# Reading a minibinder's interface with an Inhella chalcone isomerase domain protein

The target is a chalcone isomerase domain-containing protein from Inhella, possibly just one domain of it.

Target sequence: MSCKSPWSRREALGAVLLAALSPAVRSQPALEPLPEWPLRAQARFRVFGLHVYDARLYAPQALDAQRWPEQPFALELEYARDLKGERIADRSLEEMQRQGELPAAQAQAWLAAMRATFPDVRAGDRLRGVHEPERGARFWFNGKPRGEPLAADFSRRFFGIWLHPATSASDLRRRLLGL

Starting design, a 74-residue minibinder: MSKKEEVYKELDYLIEMFGMALKMYGEQLQEVKEGAKAGEDLEEVKEYYRDTVSALGNGTAEFERKFTKALKAL

Every structure and effect described here comes from computational prediction, not measurement.

The binder presents two helices to the target. Its Leu14, Met17 and Phe18 on the first helix, and Glu62, Phe63 and Lys66 on the second, gather around target Phe48, a loop residue. To one side, binder Glu10 and Glu16 form salt bridges with target Arg91 and Arg87. To the other, binder Glu40, Glu44, Val45 and Tyr48 meet Trp7 in the target's N-terminal loop.

Each variant is made from the incumbent, the best design so far, and compared with it.

## 1. Y13K and Y48H

Carrying Y13K and Y48H, the binder forms a predicted interaction weaker than the starting design's. Binder Tyr13 lies against target Arg91, which lysine only grazes, and His48 gives up the tyrosine's contacts with target Pro6 and Trp7. The binder shifts, losing its Glu10 salt bridge. A lysine beside an arginine may be unwelcome, but either mutation could be responsible.

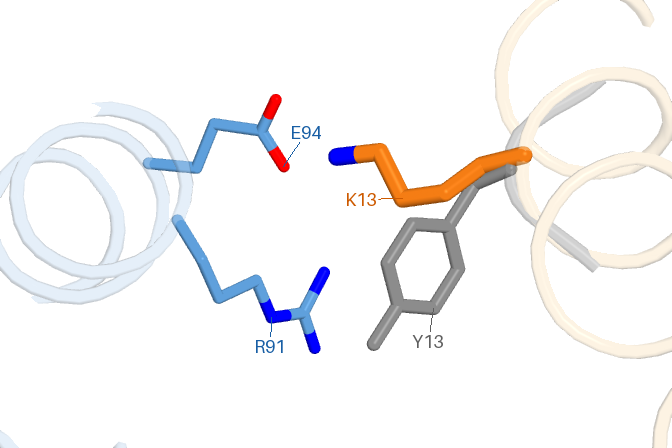
Y13K near target Arg91 and Glu94, with the old binder laid onto the new pose, the old side chain gray, the new one orange and target residues blue. The close-ups each come from a single predicted structure, whose polar contacts are dashed; the discussion ignores those that don't recur across predictions.

## 2. F18E

Where F18E is made, predicted affinity slips. Binder residue 18 touches target Phe48 both before and after, so the likely difference is chemical: a carboxylate is costly to shield from water and makes a poor partner for a phenyl ring.

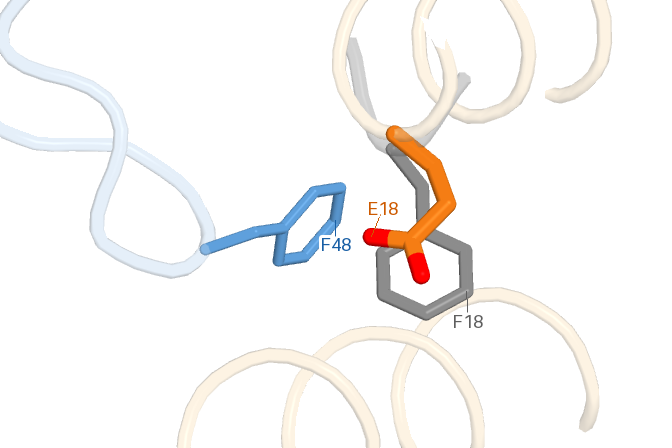
F18E beside target Phe48.

## 3. Y13W

Y13W favors binding in the model. Like the tyrosine, binder Trp13 rests against target Arg91, and binder Met20 now reaches target Leu83. The broader indole probably offers the arginine a better surface to lie along. This variant becomes the incumbent.

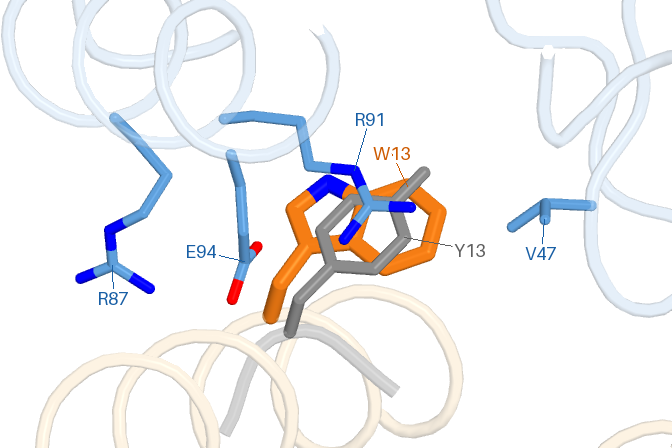
Y13W with target Val47, Arg87, Arg91 and Glu94.

## 4. E16Y and A21V

Together, E16Y and A21V sharply decrease predicted affinity. Binder Tyr16 touches target Leu83 and Arg87 and hydrogen-bonds to the Lys84 backbone, but the salt bridge to Arg87 is gone. Binder Val21 presses on target Phe48 and Leu50, which alanine only brushes, while binder Tyr25 loses its hydrogen bond to the Phe48 backbone. Lost charge pairing, crowding or both may outweigh the added contacts.

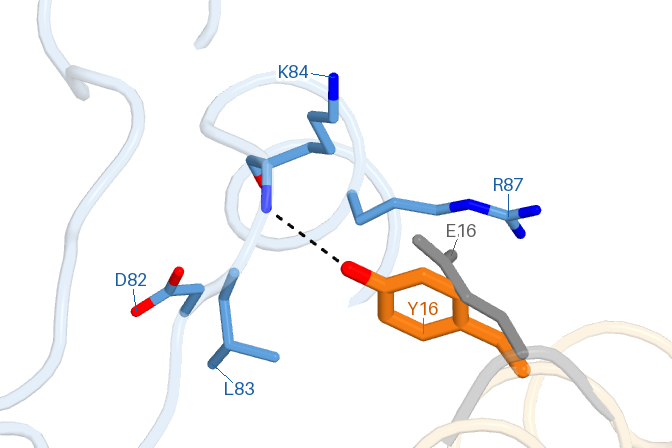
E16Y with target Asp82, Leu83, Lys84 and Arg87.

## 5. K66E

With K66E, the modelled interaction roughly matches the incumbent's. In this design, binder residue 66 only skims target Phe48, whether as lysine or glutamate, and seems too peripheral for its charge to matter. The mutation is not kept.

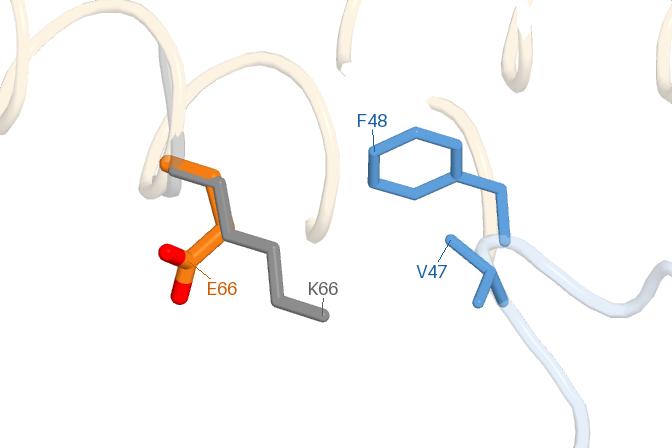
K66E near target Val47 and Phe48.

## 6. M24N and E40H

When M24N and E40H are introduced, predicted affinity climbs. Binder Asn24 keeps the methionine's contact with target Leu50, reaches Lys4 and hydrogen-bonds to Arg81. Binder His40 sits against target Trp7, as the glutamate does. The target's N-terminus also makes new contacts, including a Lys4 salt bridge with binder Glu27 and a Ser2 hydrogen bond with binder Glu31.

An amide plausibly suits this polar rim, and an imidazole may suit the tryptophan, but their shares cannot be separated. Both mutations are carried forward.

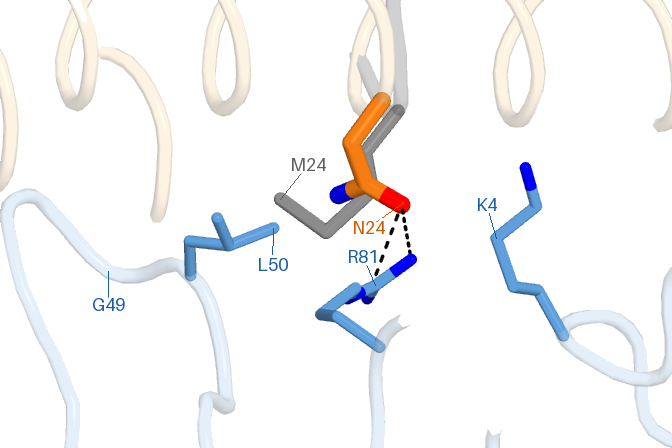
M24N among target Lys4, Gly49, Leu50 and Arg81.

## 7. Y48K and G59A

Y48K and G59A together have a roughly neutral influence on predicted binding. Binder Tyr48 runs along target Lys4 through Trp7 and hydrogen-bonds to the backbone there, whereas lysine finds no lasting partner. Binder Ala59 adds a methyl against target Phe48. Either a gain offsets a loss or the N-terminal contacts count for little. The incumbent stands.

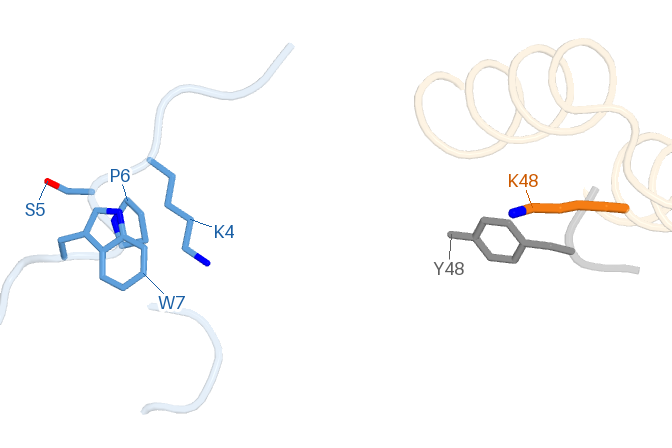
Y48K alongside target Lys4, Ser5, Pro6 and Trp7.

## 8. F18A and Y25F

Combining F18A and Y25F greatly decreases predicted affinity. No reliable placement of the binder emerges, so the new contacts cannot be read. Alanine removes a binder ring that meets target Phe48, and phenylalanine lacks the hydroxyl with which binder Tyr25 can bond to the backbone of target Phe48 and Gly49. Weakening two holds on one loop may be too much.

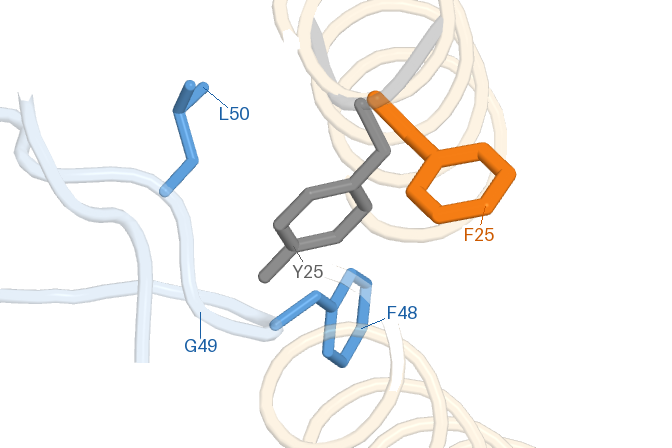
Y25F with target Phe48, Gly49 and Leu50.

## 9. L14I and F18H

Bearing L14I and F18H, the binder is predicted to interact more weakly than the incumbent. Both binder positions still touch target Phe48, though several contacts with the target's N-terminus lapse. Histidine's polarity is a reasonable suspect, given F18E, but the branching of isoleucine could also spoil the fit.

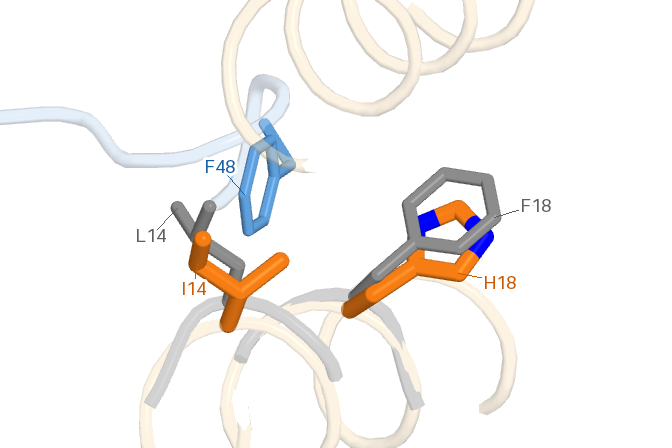
L14I and F18H around target Phe48.

## 10. E27D and G59M

With E27D and G59M in place, predicted affinity drops. The shorter binder Asp27 no longer pairs with target Lys4, although that bridge also disappears in variant 7 without a net penalty. Binder Met59 reaches target Phe48 while binder Leu14 loses touch with it, hinting that methionine is too bulky here.

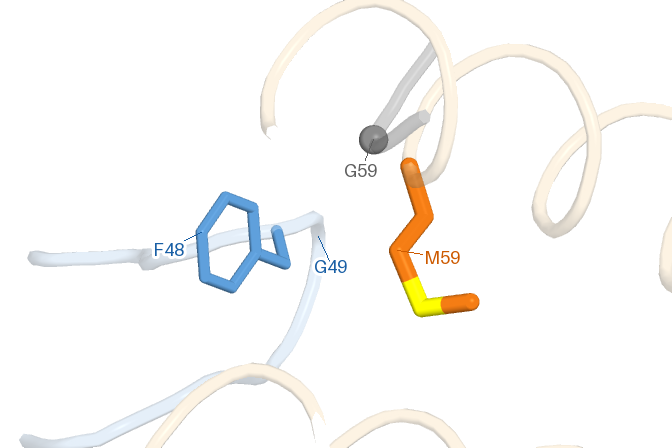
G59M next to target Phe48 and Gly49.

## 11. N24H

N24H is about neutral for modelled binding. Binder His24 preserves the hydrogen bond to target Arg81 and the contact with Leu50, while trading Lys4 for Cys3. Either polar side chain appears adequate, and the binder's Glu27 salt bridge again lapses at little apparent cost. Asn24 stays.

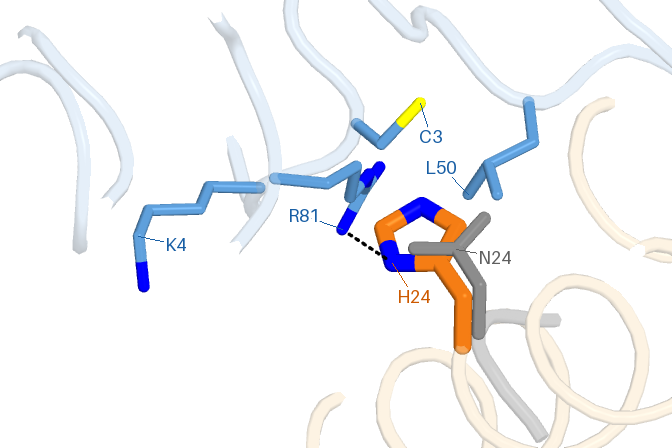
N24H among target Cys3, Lys4, Leu50 and Arg81.

## 12. E62M

The E62M change decreases the binder's predicted affinity. Methionine still lies against target Phe48 but cannot replace the hydrogen bond from binder Glu62 to that residue's backbone. The loop seems to need a polar partner for its main chain as well as cover for its ring.

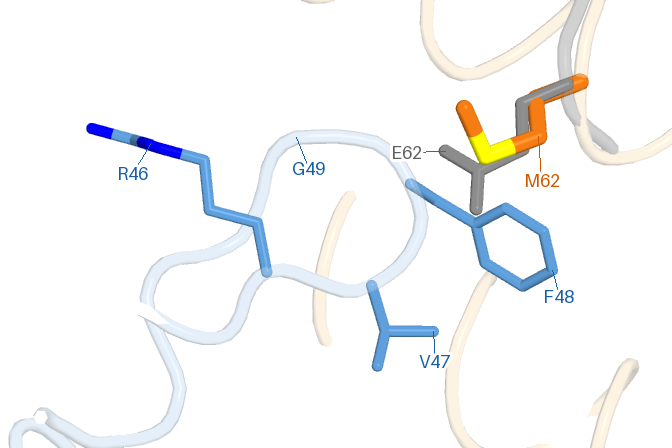
E62M beside target Arg46, Val47, Phe48 and Gly49.

## 13. E16S and V45D

Carrying E16S and V45D, the binder forms a far weaker predicted interaction than the incumbent. Binder Ser16 scarcely reaches target Arg87, forfeiting the salt bridge. Binder Asp45 abandons the valine's contact with target Trp7 and only brushes Pro6, and the whole binder moves. Removing a charge beside an arginine and adding one beside a tryptophan could both hurt.

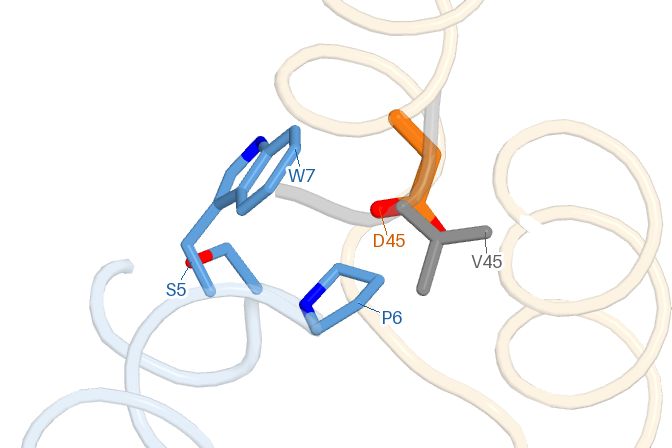
V45D near target Ser5, Pro6 and Trp7.

## 14. G35A and G59A

Where G35A and G59A are made, predicted affinity is essentially preserved. Binder Ala35 settles against target Trp7 and Ala59 against target Phe48, while some contacts with target Ser2 and Lys4 fall away. Alanine generally suits helices better than glycine, but there is no net benefit here, and the pair is set aside.

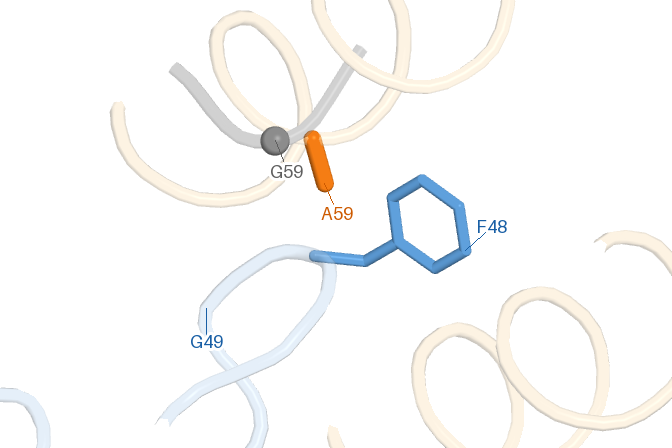
G59A next to target Phe48 and Gly49.

## 15. M17W and G59A

M17W with G59A favors predicted binding. Binder Met17 touches target Val47 and Phe48; tryptophan keeps both and extends to Leu50, Val52, Arg81 and Leu83. Binder Ala59 again meets Phe48. Binder Met20 loses its contacts with target Leu50 and Leu83, and Asn24 its hydrogen bond to target Arg81.

The indole filling a largely hydrophobic patch is the likelier source of the gain, since earlier pairs containing G59A are neutral, but M17W is not tested alone. Both mutations enter the incumbent.

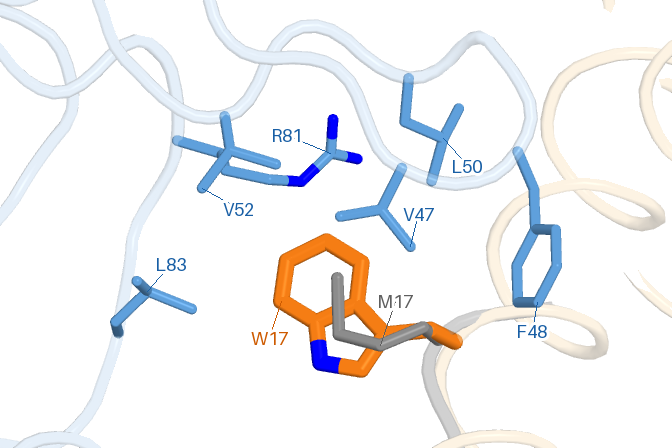
M17W with target Val47, Phe48, Leu50, Val52, Arg81 and Leu83.

## 16. E16A

The E16A mutation lowers predicted affinity. Binder Ala16 loses the salt bridge to target Arg87 and makes no consistent contact in its place. With no other contact changing, this supports the idea that the missing charge contributes to the losses in variants 4 and 13.

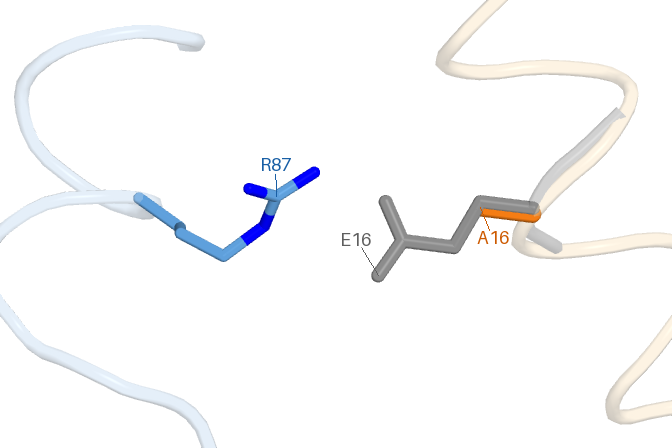
E16A opposite target Arg87.

## 17. E31H

With E31H, the computed interaction is about as strong as the incumbent's. Binder Glu31 hydrogen-bonds to target Ser5, whereas histidine lies along Cys3 through Pro6, and the binder's backbone hydrogen bond to target Trp7 survives. This loop apparently accepts either arrangement. Glu31 is retained.

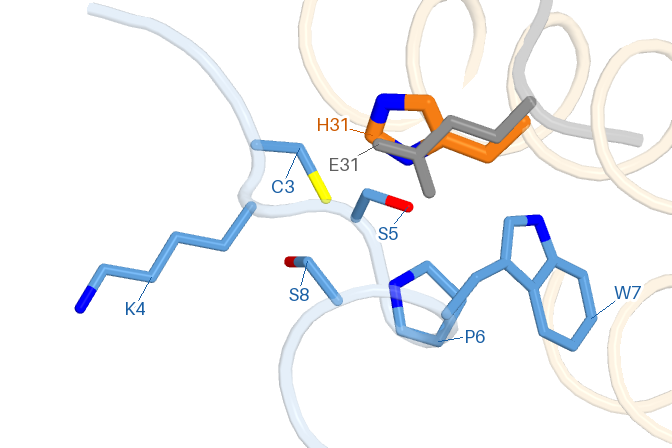
E31H along target Cys3 through Ser8.

## 18. E10Q and G35F

When E10Q and G35F are combined, predicted affinity slips. Binder Gln10 exchanges salt bridges with target Arg91 and Arg98 for a hydrogen bond to Arg91, though it also removes a like charge near target Glu94. Binder Phe35 meets target Trp7, but binder Glu31 loses hydrogen bonds to target Ser5 and Trp7. The lost charge, the added bulk or both could explain the result.

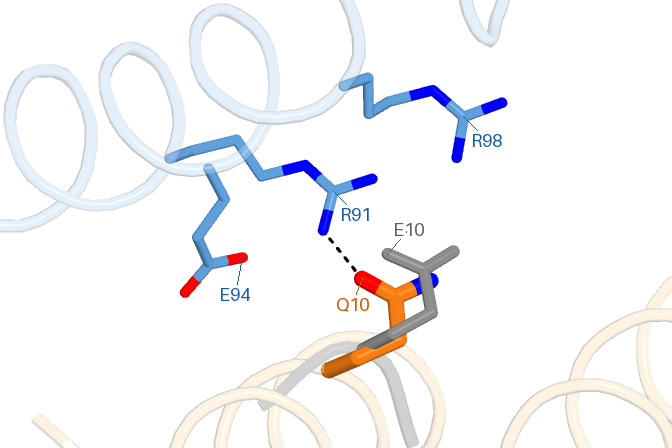
E10Q with target Arg91, Glu94 and Arg98.

## The resulting design and what the target favors

The best design is variant 15, which carries Y13W, M17W, M24N, E40H and G59A. Its interface is confidently modelled, and its predicted binding is far better than the starting design's.

Final sequence: MSKKEEVYKELDWLIEWFGMALKNYGEQLQEVKEGAKAGHDLEEVKEYYRDTVSALGNATAEFERKFTKALKAL

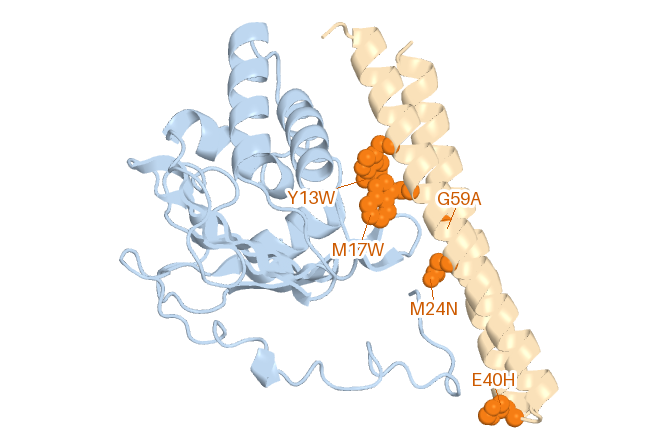
The whole final complex, with the target pale blue, the binder pale orange and side chains that differ from the start shown as orange spheres.

The predictions favor a hydrophobic enclosure for target Phe48, built from binder Leu14, Trp17, Phe18, Ala59 and Phe63, with the large ring at 17 extending over the neighboring strands. Binder Glu62 and Tyr25 supply hydrogen bonds to the loop's backbone. Against the target's arginines, the predictions favor tryptophan at binder position 13 and glutamate at 16 and, less certainly, at 10.

The rim is more forgiving in the models: binder position 24 accepts asparagine or histidine, 31 glutamate or histidine, and 66 either charge. Binder His40, Val45 and Tyr48 cover target Trp7, though none is tested alone.

The clearest changes to avoid are a charge at binder position 18, loss of the acid at 16 and loss of the hydrogen-bonding group at 62. Paired mutations also suggest caution with lysine at 13, phenylalanine at 25, aspartate at 45 and added bulk at 21, 35 or 59.